User: The target is a DUF4926 domain-containing protein from Williamsia sp. Leaf354: MRDRIAEHDTVRLTAGIEKLGIPAGSLAVVLAIYTSPREGYEVEVVDDTGETLFQGVVGRGDLEIVKRSSPNG

The starting antibody Fv is: VH: QVQLQQSGAELVRPGTSVKVSCKASGYSVSSFVAEWIKQRPGQGLEWIGVIAMNRGNTNYNEKFRVKATLTADKSSSTAYMQLSSLTSDDSAVYFCARGNFDYWGQGTLVTVSA VL: DIVMTQAAPSVPVTPGESVSISCRSSKSLVSSNGYSNLFWFLQRPGQSPQVLIYRASDRYSGVPDRFSGSGSGTAFTLRISRVEAEDVGVYYCMQDSSKEVTFGSGTRLEIK

Predicted structure:
Amino acid sequence: MRDRIAEHDTVRLTAGIEKLGIPAGSLAVVLAIYTSPREGYEVEVVDDTGETLFQGVVGRGDLEIVKRSSPNG
Amino acid sequence: QVQLQQSGAELVRPGTSVKVSCKASGYSVSSFVAEWIKQRPGQGLEWIGVIAMNRGNTNYNEKFRVKATLTADKSSSTAYMQLSSLTSDDSAVYFCARGNFDYWGQGTLVTVSA
Amino acid sequence: DIVMTQAAPSVPVTPGESVSISCRSSKSLVSSNGYSNLFWFLQRPGQSPQVLIYRASDRYSGVPDRFSGSGSGTAFTLRISRVEAEDVGVYYCMQDSSKEVTFGSGTRLEIK
């Protein structure tokens, strides 16, 4: 897989966090990337008004890139 | 290192309430999702519910929806669980764990005794 | 919601031998991303549970490679090769794929 996630990318959850009512396909922004003790991505999931629903760590397989962060390309 | 420190053992009377705390250290409060788990003596594990610290949103095992109330204090990185209308069936060790279950608190023994 | 079944309440083992512990779910645990969100834990006497396996087969950091998880969908197995005395305790499976988290009833590993 050549597509690497970067901080501030917009991503989509490939599976939901059902216990917290967050469906698959929810949009999120990557806030941080961790490599230890295992690969992890801290994401912020927002509702359609822009308010945070969830902030926490998920794995690479839980994310699909929607829009790369683009500090001038 | 991530550490979850729970409050001490409780000996309480039936019909009262108790509040157990779980303080996280070693990571940002923004990453704190607390899970609560019950274990009766010699018995298995039962999930009580979850709270996401950043907004305080909760979800409960239906069995515990009336019994347990989960709250959080983001400024102190502490999650709380209150158990109401205590009976002998509530006597158990109660664990907190963070949301991916990789770190667990040491457990809090609650004993309900007439 | 999802019932997790560990049919064997205990499994005796001779040190140095291998053992398998089974877990079944009442519904498929495969999520839309293809993973089964199934965990295995060990709880030693008087201790908190300790995670061994996530996503049915991925070993958590620091867990010896003699622990291996397999299975998908509704049927899962934890295999412990070359069992050591420190492996005794109760093993729980757990699913985190639905609105509620549920644990299996536990399987006690005993040295015979």

Where do they meet?

Expert: Target K19 forms salt bridges with heavy E35 and light D96. Heavy-chain loops also reach target L20, E42, T52 and L53, while the light chain meets T14, R38, G61 and D62. Numbering is sequential along each chain. All structures and binding effects here are computed, not measured.

User: What does heavy S31N do?

Expert: Heavy S31 hydrogen-bonds to target E42. With asparagine, predicted affinity is essentially unchanged. The new side chain bonds to and rests against target Q55, apparently trading one polar partner for another.

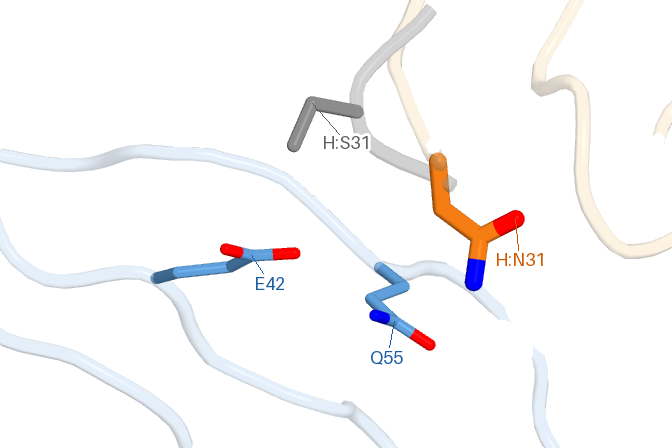
Heavy S31N near target E42 and Q55, with the old side chain gray, the new one orange and target residues blue. These views use one predicted model apiece and draw its polar contacts as dashes; the text goes by what most predictions agree on, which may be fewer bonds.

User: And light Y60H?

Expert: The tyrosine only grazes target P37. Computed binding stays level. Histidine makes no steady contact, but there is little to lose.

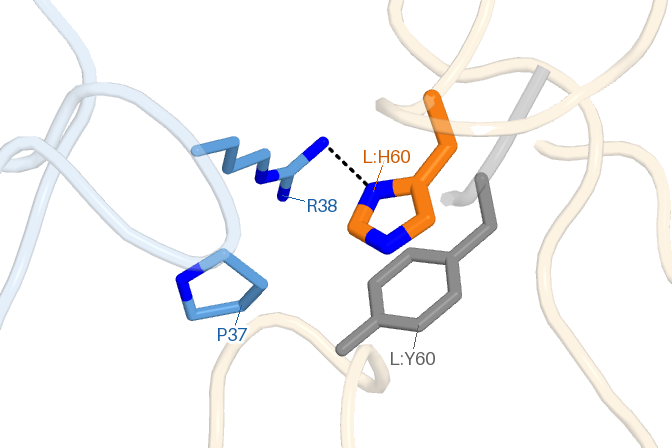
Light Y60H beside target P37 and R38.

User: What about light V101Y?

Expert: This valine brushes target K19. Predicted affinity decreases sharply, and no reliable pose emerges. The large ring may crowd the lysine's pocket.

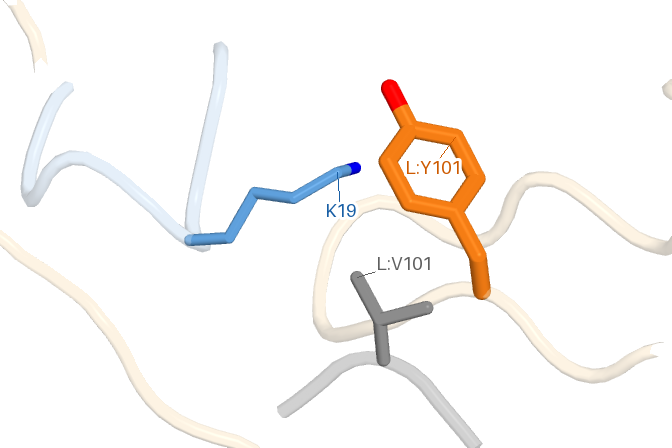
Light V101Y beside target K19.

User: How does light S98M fare?

Expert: The serine lies at the edge of target E18 and K19. Methionine is expected to reduce affinity. The binding geometry becomes uncertain, so poor fit of the longer side chain is only a guess.

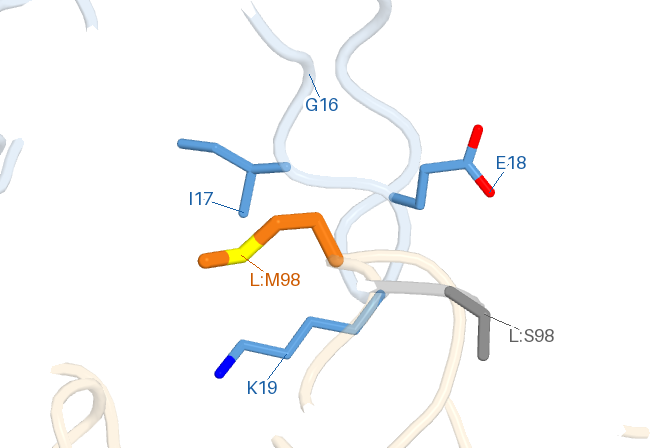
Light S98M overlaid on the parent's pose, with target G16, I17, E18 and K19.

User: And light S98G?

Expert: Removing that same lightly touching side chain also sends computed binding down, again without a dependable pose. Since larger and smaller residues both lose, serine may help shape the loop.

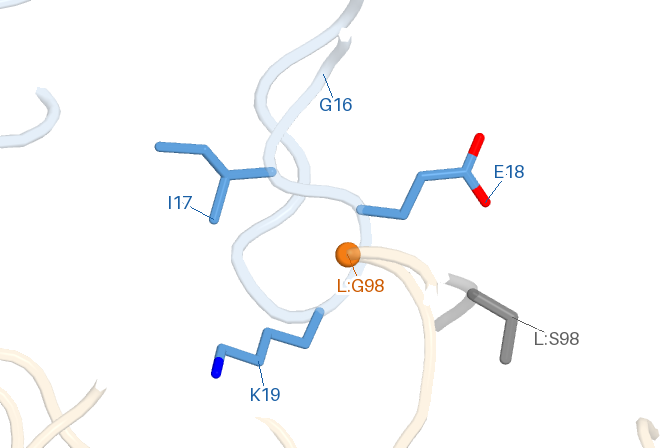
Light S98G overlaid on the parent's pose, with target G16, I17, E18 and K19.

User: What happens with heavy R55T?

Expert: The arginine lies against target T52 and L53. Predicted affinity holds steady. Threonine keeps only T52, while heavy S31 gains packing against target E42 and light N33 loses its bond to target D62. The long side chain seems dispensable here.

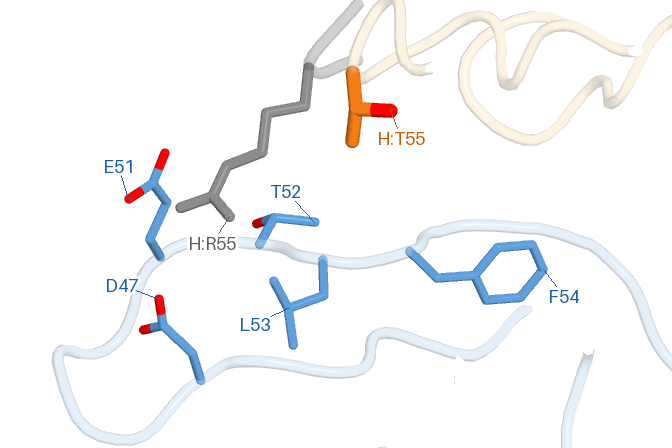
Heavy R55T near target D47, E51, T52, L53 and F54.

User: What about light N33R?

Expert: Light N33 hydrogen-bonds to target T14 and D62 and rests on T14. Predicted affinity decreases, leaving no trustworthy pose. Although arginine complements D62 in charge, it may be too long to replace those close bonds.

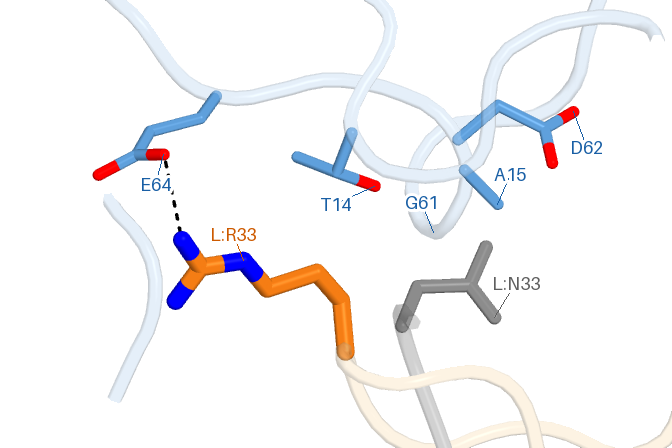
Light N33R overlaid on the parent's pose, with target T14, A15, G61, D62 and E64.

User: And light Y60L?

Expert: This replaces the tyrosine that grazes target P37. Computed binding goes up, and the design becomes the parent. Leucine packs against target P37 and R38, probably because its compact, branched shape suits the proline ring and arginine's hydrocarbon stem. Elsewhere, heavy S31 gains packing on target E42 and light N33 loses its bond to target D62.

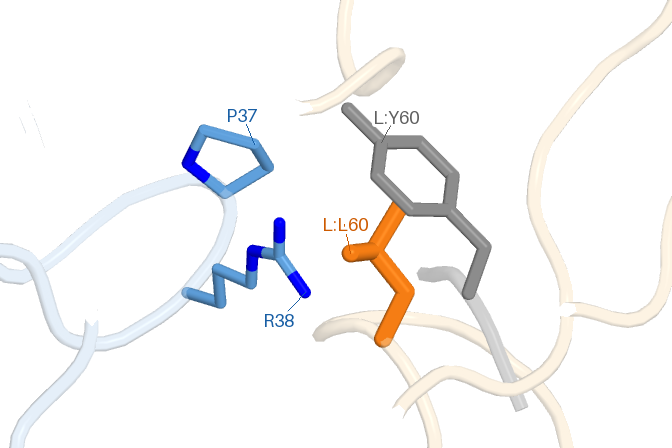
Light Y60L beside target P37 and R38.

User: What does heavy S31L/light Y35I do?

Expert: In this parent, heavy S31 touches target E42, Q55 and G56, while light Y35 bonds to target R2 and rests on G61. Predicted affinity hardly moves. Leucine finds no steady partner, isoleucine keeps only G61, and heavy G99 loses its backbone bond to target K19. New packing by heavy F32 on target E42 and Q55, and heavy V33 on target L20, may compensate.

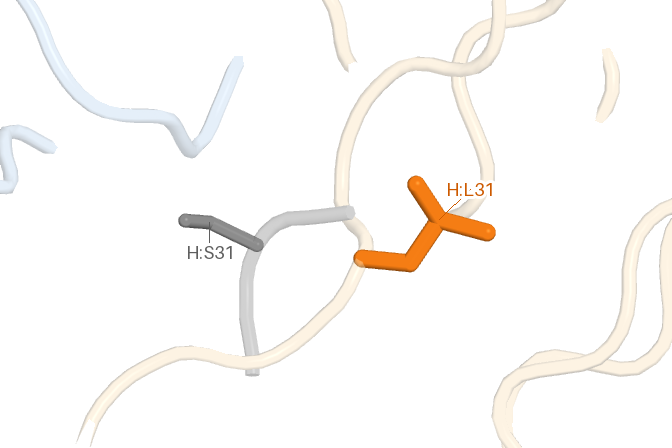
Heavy S31L with the parent overlaid on the new pose, and no target residue close enough to draw.

User: And light N33Q/Y54L?

Expert: Light N33 now bonds to target T14 and the G61 backbone and touches T14 and A15, while light Y54 lies against target R38. The pair is expected to reduce affinity and yields no reliable pose. Lengthening the amide or removing the ring could each be responsible.

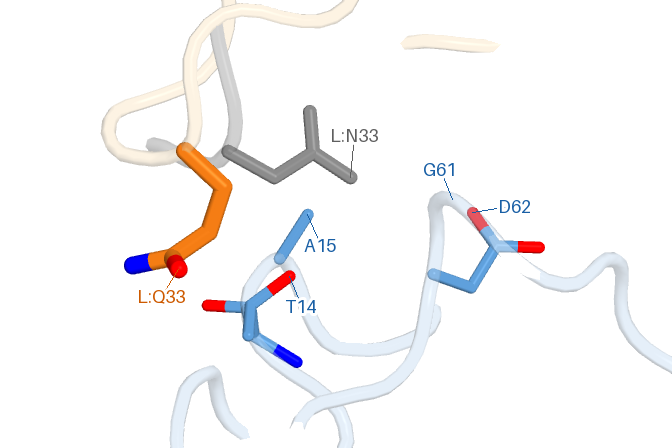
Light N33Q overlaid on the parent's pose, with target T14, A15, G61 and D62.

User: How about heavy E35Q/light S97A?

Expert: Heavy E35 forms a salt bridge with target K19, and light S97 skims target E18. Computed binding goes down steeply, with no settled pose. Neutralizing the lysine's partner is the likelier cause, though neither change is tested alone.

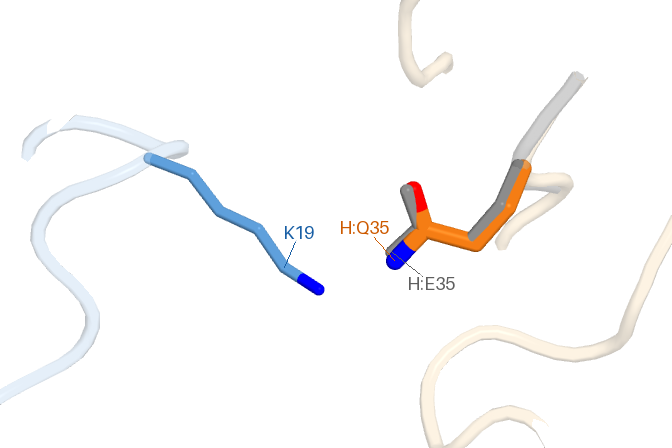
Heavy E35Q overlaid on the parent's pose, with target K19.

User: What about light S32G?

Expert: The serine hydrogen-bonds to the backbone of target T14. No real change in affinity is predicted. Glycine just brushes target A15, and light N33 switches its bond from T14 to target D62, suggesting that this loop has alternative partners.

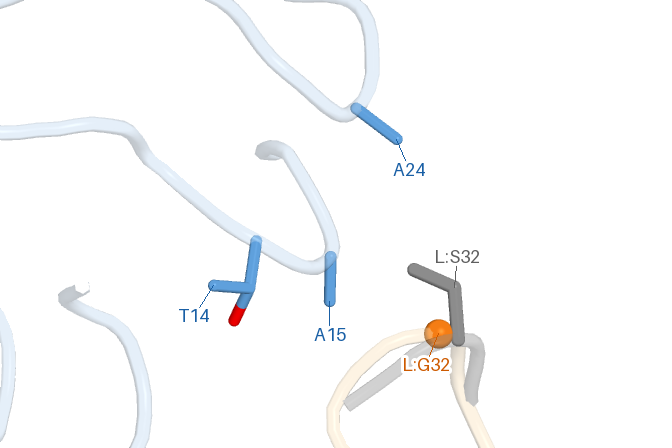
Light S32G near target T14, A15 and A24.

User: And heavy S31L alone?

Expert: The serine touches target E42, Q55 and G56. Computed binding remains about the same. Leucine again lacks steady contact, and light R55 loses its salt bridge to target D62. Possible offsets are heavy F32 packing on target Q55, heavy V33 on target L20, and heavy R55 pairing with target D47.

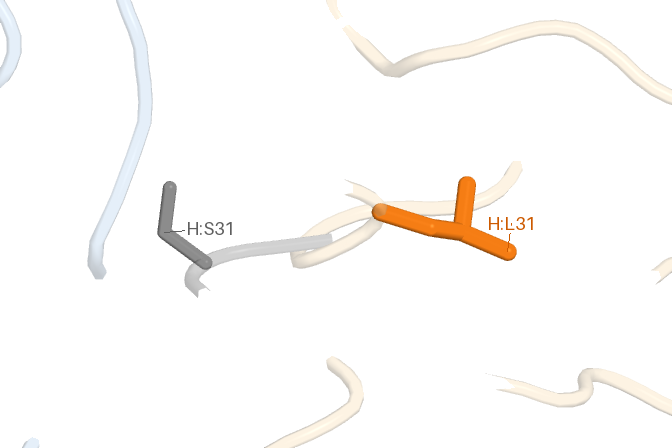
Heavy S31L with the parent overlaid on the new pose, and no target residue within drawing range.

User: What does heavy N57L/light S31K do?

Expert: Heavy N57 barely reaches target L20, and light S31 barely reaches target A15. Predicted affinity increases greatly, making this the new parent. Leucine packs on target L53, while lysine rests on A15 and forms a salt bridge with target D62. Heavy R55 also pairs with target D47, though the light R55 bridge to D62 and light N33 bond to target T14 disappear. Hydrophobic packing and charge matching could both help, but their shares cannot be separated.

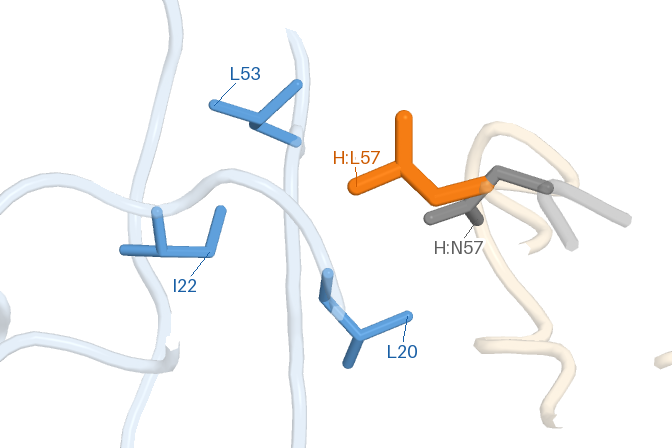
Heavy N57L near target L20, I22 and L53.

User: And heavy N100D?

Expert: Heavy N100 hydrogen-bonds through its backbone to target R38. Aspartate is expected to enhance affinity and is carried forward. The same bond persists, so the contacts do not explain the gain, although negative charge near the arginine plausibly helps.

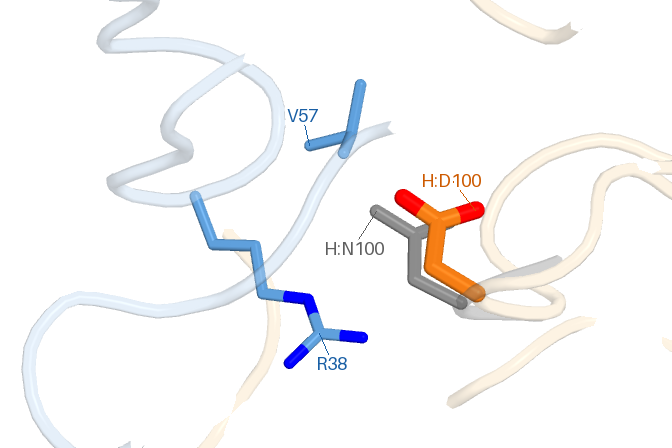
Heavy N100D near target R38 and V57.

User: What about light L60Y?

Expert: The leucine sits against target P37 and R38. Restoring tyrosine makes computed binding go down sharply. The ring touches both residues, and heavy V50 gains contact with target K19, but heavy D100 loses its bond to R38 and heavy D102 loses its packing and salt bridge there. The bulkier residue may keep R38 from settling against the heavy chain.

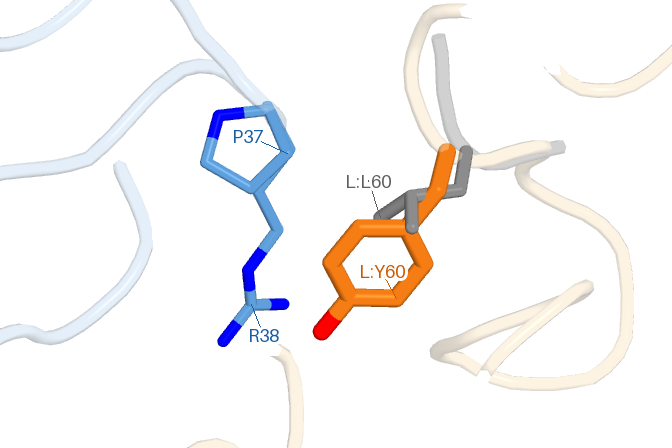
Light L60Y beside target P37 and R38.

User: And light N37E?

Expert: The asparagine has no steady target contact. Predicted affinity is little changed, so the parent stays. Glutamate puts a like charge near target D62, and light S32 loses its bond to the target T14 backbone, seemingly at little cost.

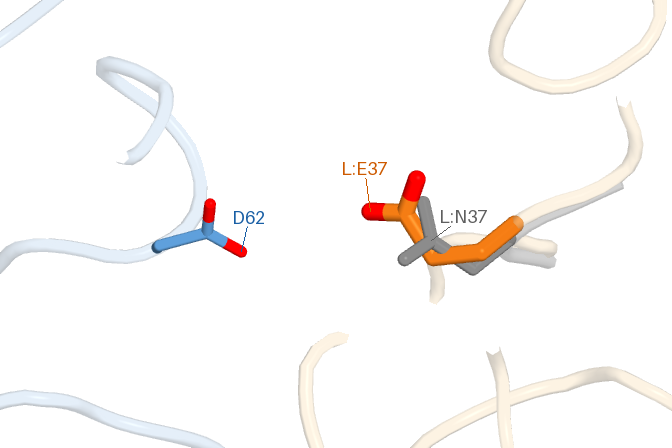
Light N37E near target D62.

User: Which design is best overall?

Expert: The one with heavy N57L/N100D and light S31K/Y60L, whose predicted affinity is far above the start's: VH: QVQLQQSGAELVRPGTSVKVSCKASGYSVSSFVAEWIKQRPGQGLEWIGVIAMNRGLTNYNEKFRVKATLTADKSSSTAYMQLSSLTSDDSAVYFCARGDFDYWGQGTLVTVSA VL: DIVMTQAAPSVPVTPGESVSISCRSSKSLVKSNGYSNLFWFLQRPGQSPQVLIYRASDRLSGVPDRFSGSGSGTAFTLRISRVEAEDVGVYYCMQDSSKEVTFGSGTRLEIK

Its interface is modelled with confidence, though light K31 here retains its packing on target A15 without the D62 salt bridge.

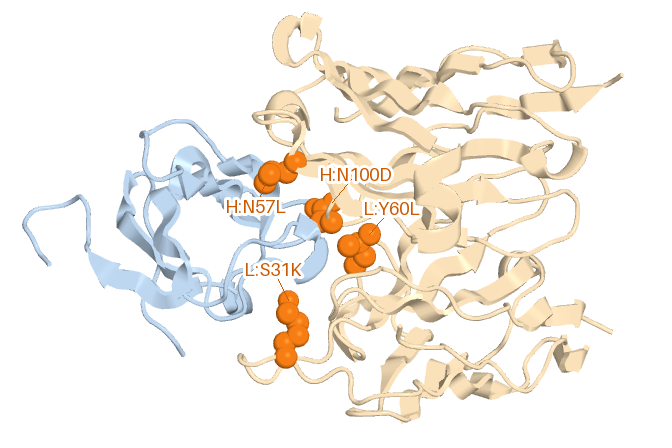
The final complex, with the target pale blue, the binder pale orange and side chains that differ from the start as orange spheres.

User: What does this target want from a binder?

Expert: The predictions favor acidic partners for its basic residues: heavy E35 and light D96 at target K19, and heavy D100 and D102 around target R38. They favor leucine at light 60 against target P37 and R38. Leucine at heavy 57 on target L53 and lysine at light 31 by target A15 are favored as a pair.

Near K19, the predictions support keeping light S98 and V101, and near target T14 and G61, the short amide of light N33. Heavy 31, heavy 55 and light 32 tolerate the changes tried. The things to avoid are tyrosine at light 60 or 101, longer side chains at light 33 and, probably, loss of the charge at heavy 35.